Mutating an antibody against a cupin domain

The target is a cupin type-2 domain-containing protein from Flavobacteriaceae.

Target sequence: MYQINDTIKNQAFNKLQVSKLNDGPAETLLISLEKDATFPEHTAPRDAQIIVLEGEINFHINSEVYPIKTHQDFKFPKDIPHWVKAMENSKFLIIR

Starting heavy (HC) and light (LC) variable domains, each numbered sequentially: VH: DVQLQESGPSLVKPSQTLSLTCSVTGDSDDDDNLSWIRKFPGNRLEYMGFVINSVITYYNPSLKSRISITRDTSKNQYYLDLNSVTTEDTATYYCANENLEYWGQGTLVTVSA VL: DIVLTQSPATLSVTPGNSVSLSCRASQSVRNRLHWYQQKSHESPRLLIKYASTLESGIPSRFSGSGSGTDFTLSINSVETEDFGMYFCQQDKKYPVTFGGGTKLEIK

Predicted structure:
Amino acid sequence: MYQINDTIKNQAFNKLQVSKLNDGPAETLLISLEKDATFPEHTAPRDAQIIVLEGEINFHINSEVYPIKTHQDFKFPKDIPHWVKAMENSKFLIIR
Amino acid sequence: DVQLQESGPSLVKPSQTLSLTCSVTGDSDDDDNLSWIRKFPGNRLEYMGFVINSVITYYNPSLKSRISITRDTSKNQYYLDLNSVTTEDTATYYCANENLEYWGQGTLVTVSA
Amino acid sequence: DIVLTQSPATLSVTPGNSVSLSCRASQSVRNRLHWYQQKSHESPRLLIKYASTLESGIPSRFSGSGSGTDFTLSINSVETEDFGMYFCQQDKKYPVTFGGGTKLEIK
């Protein structure tokens, strides 16, 4: 049965919150990152894409900083350490 | 209501792997995450790391590659493995939610020959 | 790592009196400083989040203040159930770190 999902709409801001929206051939994660909170340094197991749904984040990789704003996307490779700082309450997808 | 309970051996020999389980009961939402924290003799607390959604992990650099935090989704249990322990790893080990808002009761692990 | 230094290490107080506990950070954590209480044989209990926001269910005699590097937990009219350890914790920068604690004991 097909169903409308409200997870993106309803996921709260409380430091770092993560939900898995899709776990098929591609994985889609929803991140809610409270203003001034950090998604600490980690790696992705596959090449990934970030899509910012609301807010603004600073994406840190290889000692560089990429500010990504609402409705912008950004791609990054697997196995490279990265971390994220939210400049505002932000929701973004990670597709990988 | 979420309840967290640590379990595992209370005594581990040096050079072995310390393995602990955190069991989660009572809640289903926003509970796909867990952190491990330990308290050394002398009341020093150390954040060890977290796992979120079985796919995102963070480990304190002080523990390097010695630590592994995992989840068994079928049992609603989380695991801590700490390799190559020494007497300096003697501590009370706590599990908590990722944001450290609610904690288990803790389990004392002694590393001794 | 951000080092949190708590003082005093031990604070003796007669119930009914008020106390202040200090936490100093080695670099600014802005308002991302939280306070916990831990009594003997219990797990830590969140008291104050974001320097000054009282956690639900915590008595109003607890309050927090400060920002940046200097933070204070105040307990107005200490009660006998307040004795135990108090820790500050920061999550501005990973790894999350805790202070060394202040033991609040009966005078």

All structures and binding outcomes here are computed estimates, and none has been measured.

Q: What is the predicted effect on binding of valine in place of HC Ile52, alanine in place of HC Asn53 and glutamine in place of LC Lys93?

A: Positive, so this design becomes the incumbent, the one later mutations build on. In CDR-H2, HC Val52 keeps isoleucine's contact with target Val18 but loses Leu16. HC Ala53 trades a hydrogen bond to the Val18 backbone for packing against that residue. Small nonpolar groups may suit this strand, though no mutation is isolated. LC 93, in CDR-L3, has no stable contact either way.

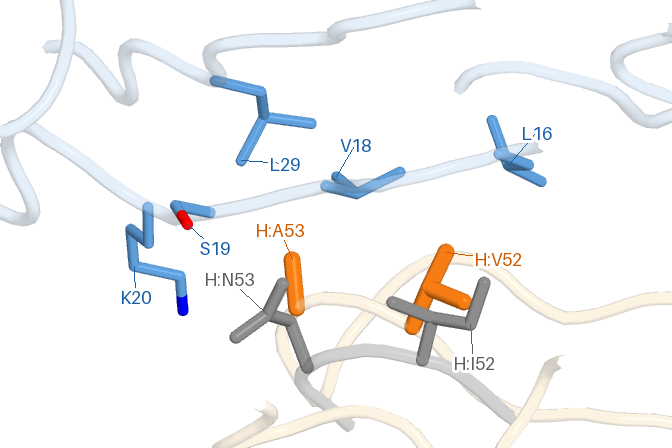
Valine at HC 52 and alanine at HC 53 near target Leu16 and Val18, with old side chains gray, new ones orange and target residues blue. In every panel, a dashed line is a polar contact in that particular model; a bond that most other predictions lack is treated as absent in the text.

Q: Is aspartate in place of HC Val55 likely to harm binding?

A: No, it is likely beneficial, and it is carried forward. This CDR-H2 position gives up its packing against target Lys20 and makes no lasting contact. However, HC Ala53 now reaches target Ser19, while HC Ser54 hydrogen-bonds to target Glu27 and rests on Leu29. The gain may come from how the loop settles.

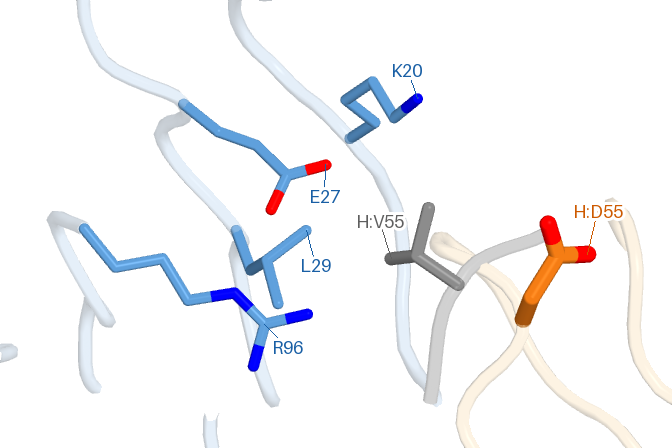
Aspartate at HC 55, with target Lys20, Glu27, Leu29 and Arg96.

Q: Do valine in place of HC Ala53 and serine in place of LC Arg30 sacrifice binding strength?

A: No, predicted strength is preserved, but without a gain the incumbent stays. HC Val53 adds target Lys20 to its Val18 and Ser19 contacts. In CDR-L1, LC Ser30 swaps a salt bridge to target Asp36 for a hydrogen bond and sheds an unfavorable approach to Lys85. LC Lys92 picks up both the bridge and the repulsion, perhaps evening things out.

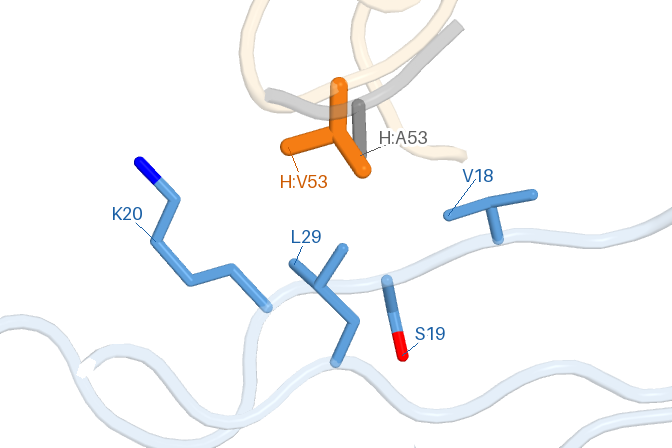
Valine at HC 53, with target Val18, Ser19 and Lys20.

Q: What is the call on glycine in place of HC Ser54 and leucine in place of LC Val96: keep, cut or indifferent?

A: Keep; modelled binding improves. Serine hydrogen-bonded to target Glu27 and Arg96 and lay against Leu29, whereas HC Gly54 simply bonds to Arg96 through its backbone. LC 96, in CDR-L3, stays out of steady contact. The contacts do not explain the gain, though glycine may let CDR-H2 turn more easily.

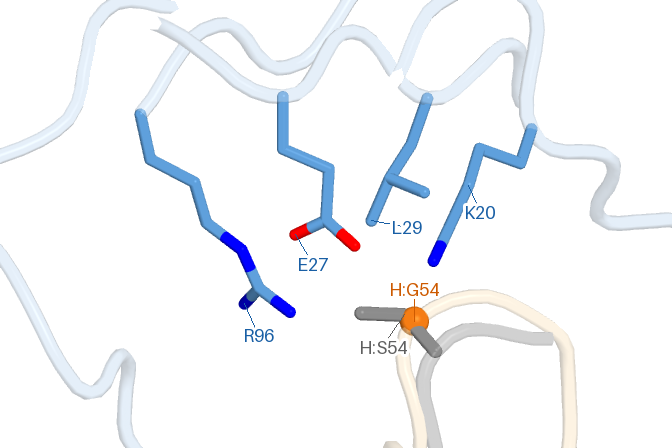
Glycine at HC 54, with target Glu27, Leu29 and Arg96.

Q: What is the computed effect of leucine in place of HC Ile56 and valine in place of HC Tyr58?

A: Negative, strongly so, and both are dropped. In CDR-H2, HC Leu56 keeps target Phe39 but exchanges His42 for Leu29. HC Val58 still meets target Pro40, without tyrosine's broad ring. The antibody shifts, HC Phe50 leaves Pro40, and LC Arg32 comes near the like-charged target Lys15. Side-chain shape appears to matter on this patch.

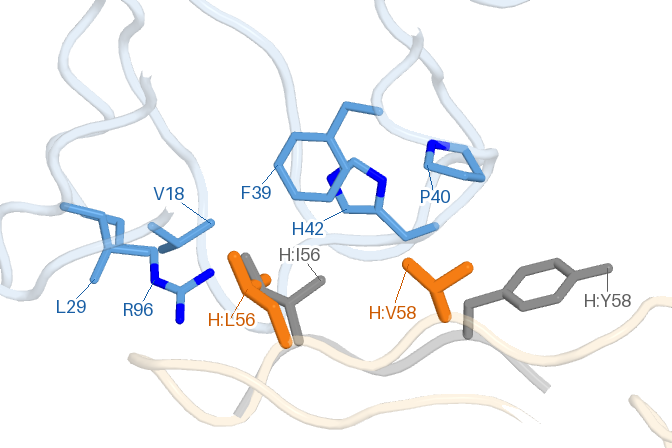
Leucine at HC 56 and valine at HC 58, with target Leu29, Phe39, Pro40 and His42.

Q: Are isoleucine in place of HC Phe50, lysine in place of LC Asn31 and serine in place of LC Tyr50 likely to be harmful?

A: Yes, likely very harmful, so the incumbent stands. HC Phe50 in CDR-H2 lay against target Leu16 and Pro40, LC Tyr50 in CDR-L2 hydrogen-bonded to target Glu34, and LC Asn31 in CDR-L1 grazed target Asp36. None of the replacements holds a contact. Losing the reach of the aromatic rings is a plausible cause.

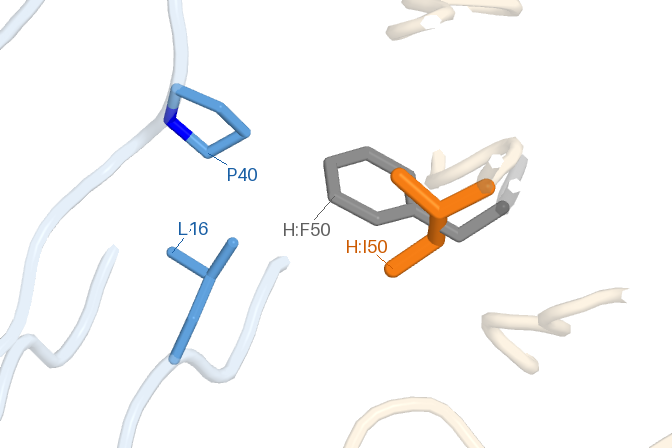
Isoleucine at HC 50, with target Leu16 and Pro40.

Q: Does tryptophan in place of HC Asn99 sacrifice binding strength?

A: Yes, much predicted strength is lost, and the mutation is discarded. This CDR-H3 position keeps its hydrogen bond to the backbone of target Asn14 and its packing on Lys15, and now also presses on Asn14 and Gln17. Extra contact does not ensure a better fit: the bulky ring may be poorly accommodated in these polar surroundings.

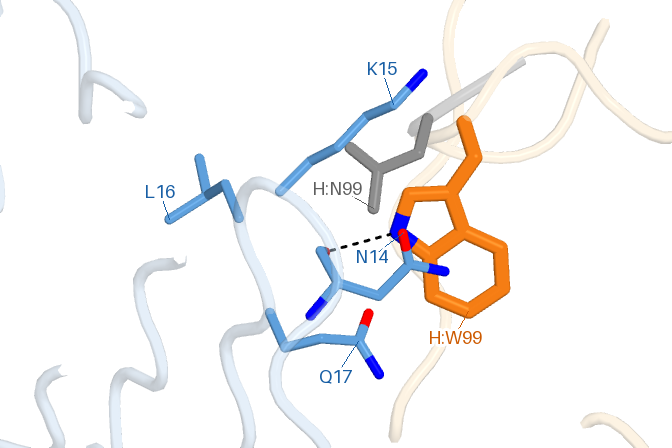
Tryptophan at HC 99, with target Asn14, Lys15 and Gln17.

Q: Keep, cut or indifferent: isoleucine in place of HC Asp29, valine in place of HC Glu98 and aspartate in place of HC Glu101?

A: Keep; binding is predicted to improve, making this the incumbent. In CDR-H3, HC Val98 only brushes target Leu16, where glutamate packed, and HC Asp101 retains the hydrogen bond to target Asn14. In CDR-H1, HC 29 has no steady contact before or after, but HC Asn33 gains packing on target Val18. Removing a charge beside leucine may help, though credit cannot be assigned.

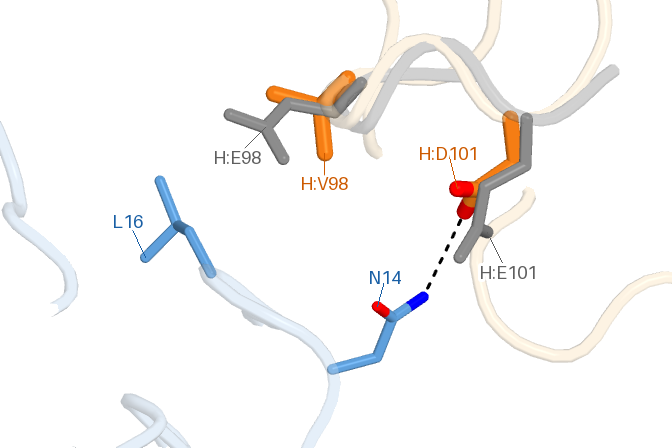
Valine at HC 98 and aspartate at HC 101, with target Asn14 and Leu16.

Q: What is the predicted effect of glutamine in place of HC Asp30?

A: Neutral, and the incumbent is unchanged. The CDR-H1 aspartate only skimmed target Gln17, and glutamine makes no persistent contact. Charge seems to matter little at this edge of the interface.

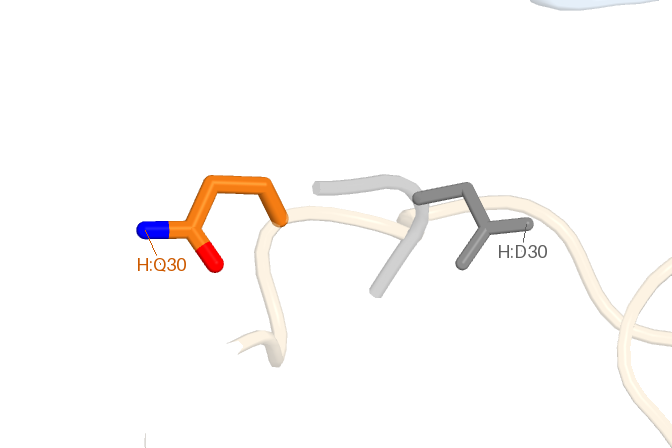
Glutamine at HC 30, with the old binder laid onto the new pose and no target residue close enough to draw.

Q: Are valine in place of HC Asn33, leucine in place of HC Phe50 and glycine in place of HC Ala53 likely to hurt binding?

A: Yes, likely severely, and none is kept. HC Val33 still packs on target Val18 but cannot make asparagine's hydrogen bond to its backbone. HC Leu50 loses target Leu16 and scarcely reaches Pro40, while HC Gly53 gives up packing on target Val18 and Ser19. HC Gly54 also loses its bond to target Arg96. A new salt bridge from HC Asp55 to that arginine evidently does not compensate.

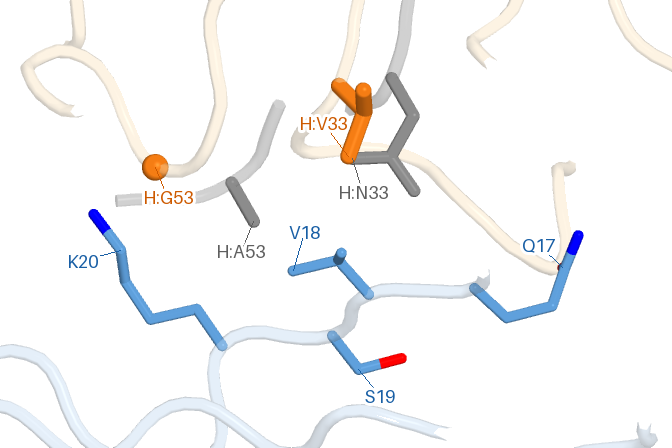
Glycine at HC 53 and valine at HC 33, with target Val18 and Ser19.

Q: Do leucine in place of HC Asn33 and histidine in place of LC Tyr94 cost binding strength?

A: Yes, computed strength falls sharply, so both are rejected. HC Leu33 packs against target Gln17 and Val18 but lacks the backbone hydrogen bond, as valine did. In CDR-L3, the smaller ring of LC His94 keeps target Pro40 and loses Thr38. HC Phe50 also slips off target Leu16. Either mutation could be responsible.

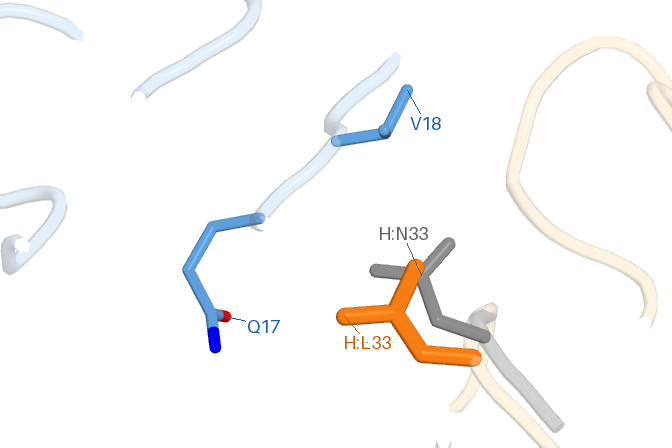
Leucine at HC 33, with target Gln17 and Val18.

Q: What is the call on alanine in place of HC Val52 and aspartate in place of HC Gly54?

A: Cut; predicted binding is far worse. HC Ala52 still meets target Val18, with less side chain to offer. HC Asp54 forms a salt bridge with target Lys20, but the backbone bond to Arg96 goes, as does HC Phe50's contact with target Leu16. The new charge pair may come at the expense of the loop's fit.

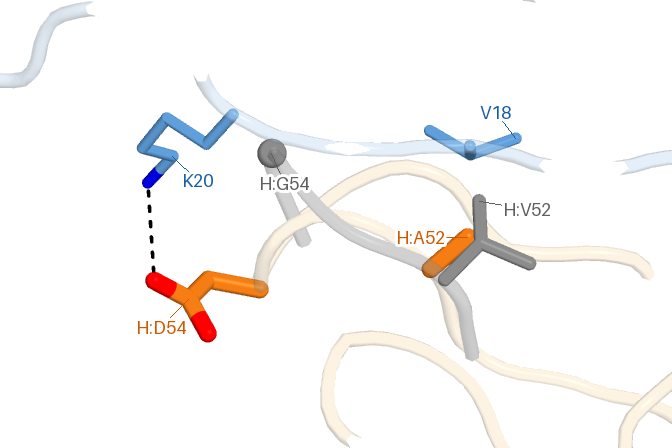
Aspartate at HC 54 and alanine at HC 52, with target Val18 and Lys20 and the old binder laid onto the new pose.

Q: What is the modelled effect of glutamate in place of HC Asp30 and proline in place of both HC Gly54 and HC Ile56?

A: Strongly negative, and the design is set aside. No reliable pose emerges, so the new contacts are unknown. Previously HC Asp30 grazed target Gln17, HC Gly54 bonded to target Arg96, and HC Ile56 packed on target Phe39 and His42. Proline restricts the backbone and could distort CDR-H2.

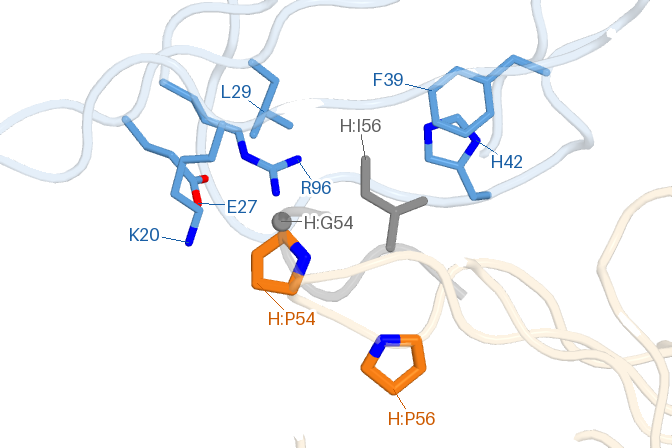
Proline at HC 54 and HC 56, with target Phe39, His42 and Arg96.

Q: Are glutamate in place of HC Gly54, leucine in place of LC Arg32 and threonine in place of LC Tyr94 likely to be harmful?

A: Yes, likely very harmful, and the incumbent remains. HC Glu54 trades the bond to target Arg96 for a salt bridge with Lys20, but sits near the like-charged Glu27. In CDR-L1, LC Leu32 loses arginine's salt bridge to target Asp36 and its packing on Asp36 and Ala37. LC Thr94 leaves target Thr38 and hardly reaches Pro40. The pose moves and HC Asn33 releases target Val18, so the damage looks widespread.

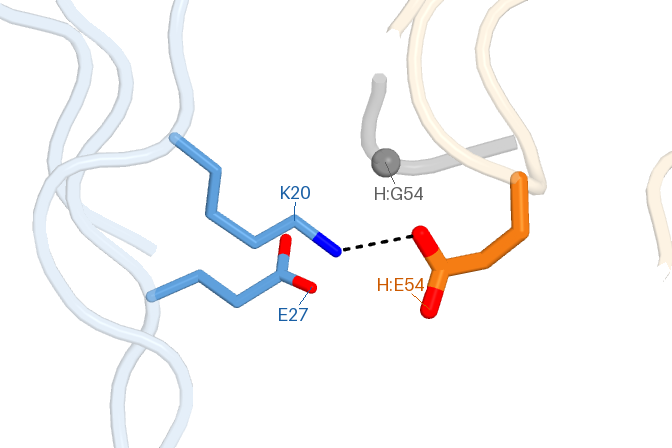
Glutamate at HC 54, with target Lys20 and Glu27 and the old binder laid onto the new pose.

Q: Do serine in place of HC Gly54, glycine in place of HC Asp55 and serine in place of LC Asn31 sacrifice strength?

A: Yes, predicted strength drops steeply, and all are discarded. The complex cannot be modelled with confidence. Of the old residues, only HC Gly54 had a steady contact, with target Arg96. Serine at that position was compatible with earlier poses, so an altered CDR-H2 turn involving HC 55 is one possible explanation.

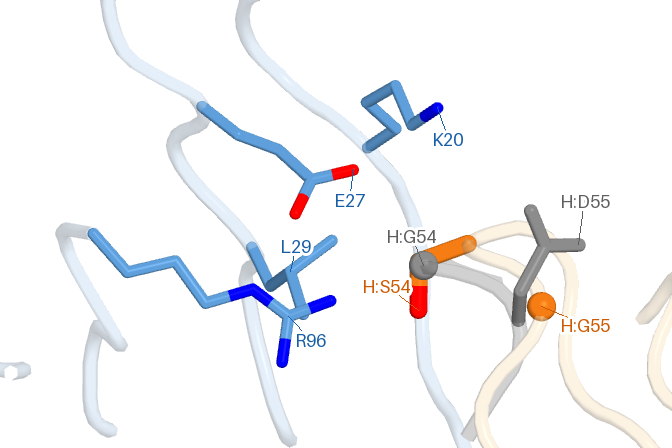
Serine at HC 54 and glycine at HC 55, laid onto the earlier design's pose, with target Lys20, Glu27 and Arg96.

Q: Keep, cut or indifferent: glutamate in place of LC His34 and leucine in place of LC Lys92?

A: Indifferent; modelled binding is flat, so neither is adopted. In CDR-L1, LC Glu34 turns a hydrogen bond with target Lys15 into a salt bridge. In CDR-L3, LC 92 makes only glancing contacts with either side chain. Meanwhile LC Arg32 loses its hold on target Asp36 and Ala37, which may offset the new bridge.

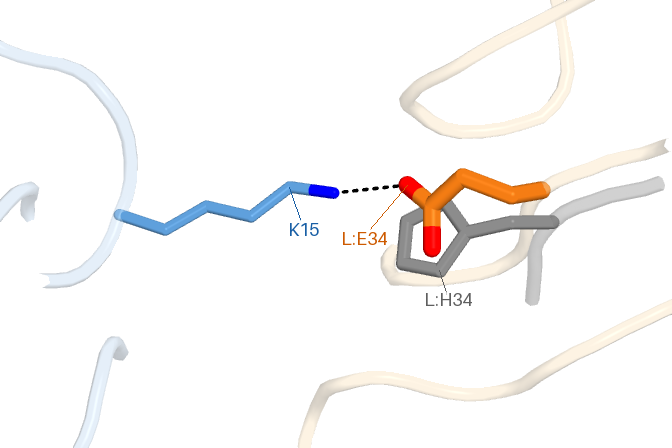
Glutamate at LC 34, with target Lys15.

Q: What is the predicted effect of serine in place of HC Gly54 and glutamate in place of HC Asp101?

A: Negative, so the incumbent holds. Both restore starting residues. HC Ser54 again bonds to target Glu27 and Arg96 and touches Leu29, and HC Glu101 keeps the bond to target Asn14. Elsewhere, HC Asn33 loses its packing on target Val18 and LC Arg32 its salt bridge to target Asp36. The smaller residues may seat the antibody better, though their effects are not separated.

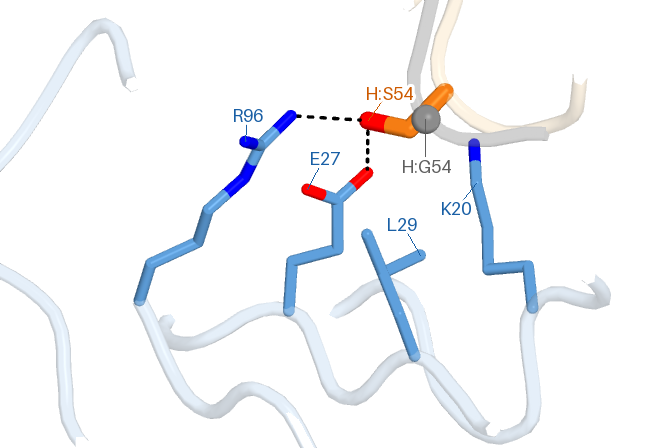
Serine at HC 54, with target Glu27, Leu29 and Arg96.

Q: Are valine in place of HC Ile56 and serine in place of LC Tyr94 likely to harm binding?

A: Yes, likely harmful, and they are not retained. HC Val56 preserves the packing on target Phe39 and His42. LC Ser94 loses target Thr38 and only skims Pro40. The missing ring is the likelier cause, in line with the other designs that replace this tyrosine.

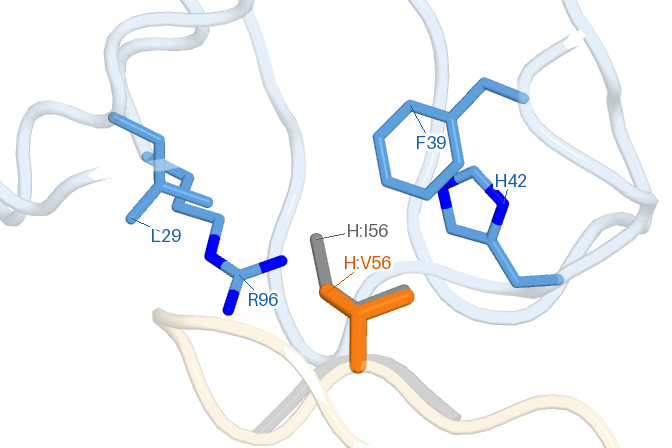
Valine at HC 56, with target Phe39 and His42.

The best design is the last incumbent, with a confidently modelled interface and far better predicted binding than the start. It carries HC Ile29, Val52, Ala53, Gly54, Asp55, Val98 and Asp101, plus LC Gln93 and Leu96.

Final sequence: VH: DVQLQESGPSLVKPSQTLSLTCSVTGDSIDDDNLSWIRKFPGNRLEYMGFVVAGDITYYNPSLKSRISITRDTSKNQYYLDLNSVTTEDTATYYCANVNLDYWGQGTLVTVSA VL: DIVLTQSPATLSVTPGNSVSLSCRASQSVRNRLHWYQQKSHESPRLLIKYASTLESGIPSRFSGSGSGTDFTLSINSVETEDFGMYFCQQDKQYPLTFGGGTKLEIK

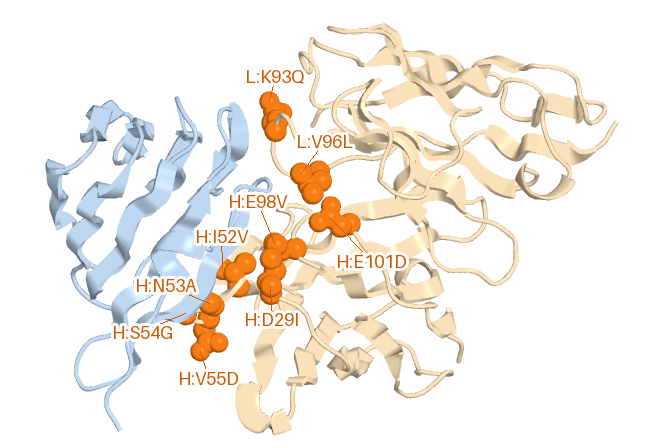
The whole final complex, with the target pale blue, the binder pale orange and side chains that differ from the start as orange spheres.

The predictions favor aromatic rings around target Pro40, supplied by HC Phe50, HC Tyr58 and LC Tyr94, with HC Ile56 against target Phe39 and His42. At target Val18, they favor compact nonpolar side chains at HC 52 and 53 and a backbone hydrogen bond from HC Asn33. CDR-H2 does best with HC Gly54, whose backbone meets target Arg96, followed by HC Asp55.

The polar side of the site calls for matching partners: HC Asn99 and HC Asp101 at target Asn14, LC His34 and LC Asp91 at target Lys15, LC Tyr50 at target Glu34, and LC Arg32 at target Asp36. HC 30 and 53 and LC 30, 34 and 92 show some tolerance.

The predictions argue against tryptophan at HC 99. With less certainty, because those mutations come in groups, they also disfavor shrinking the aromatic residues, nonpolar side chains at HC 33, acids at HC 54 and prolines in CDR-H2. Added contacts or salt bridges are no sure gain when the surrounding fit suffers.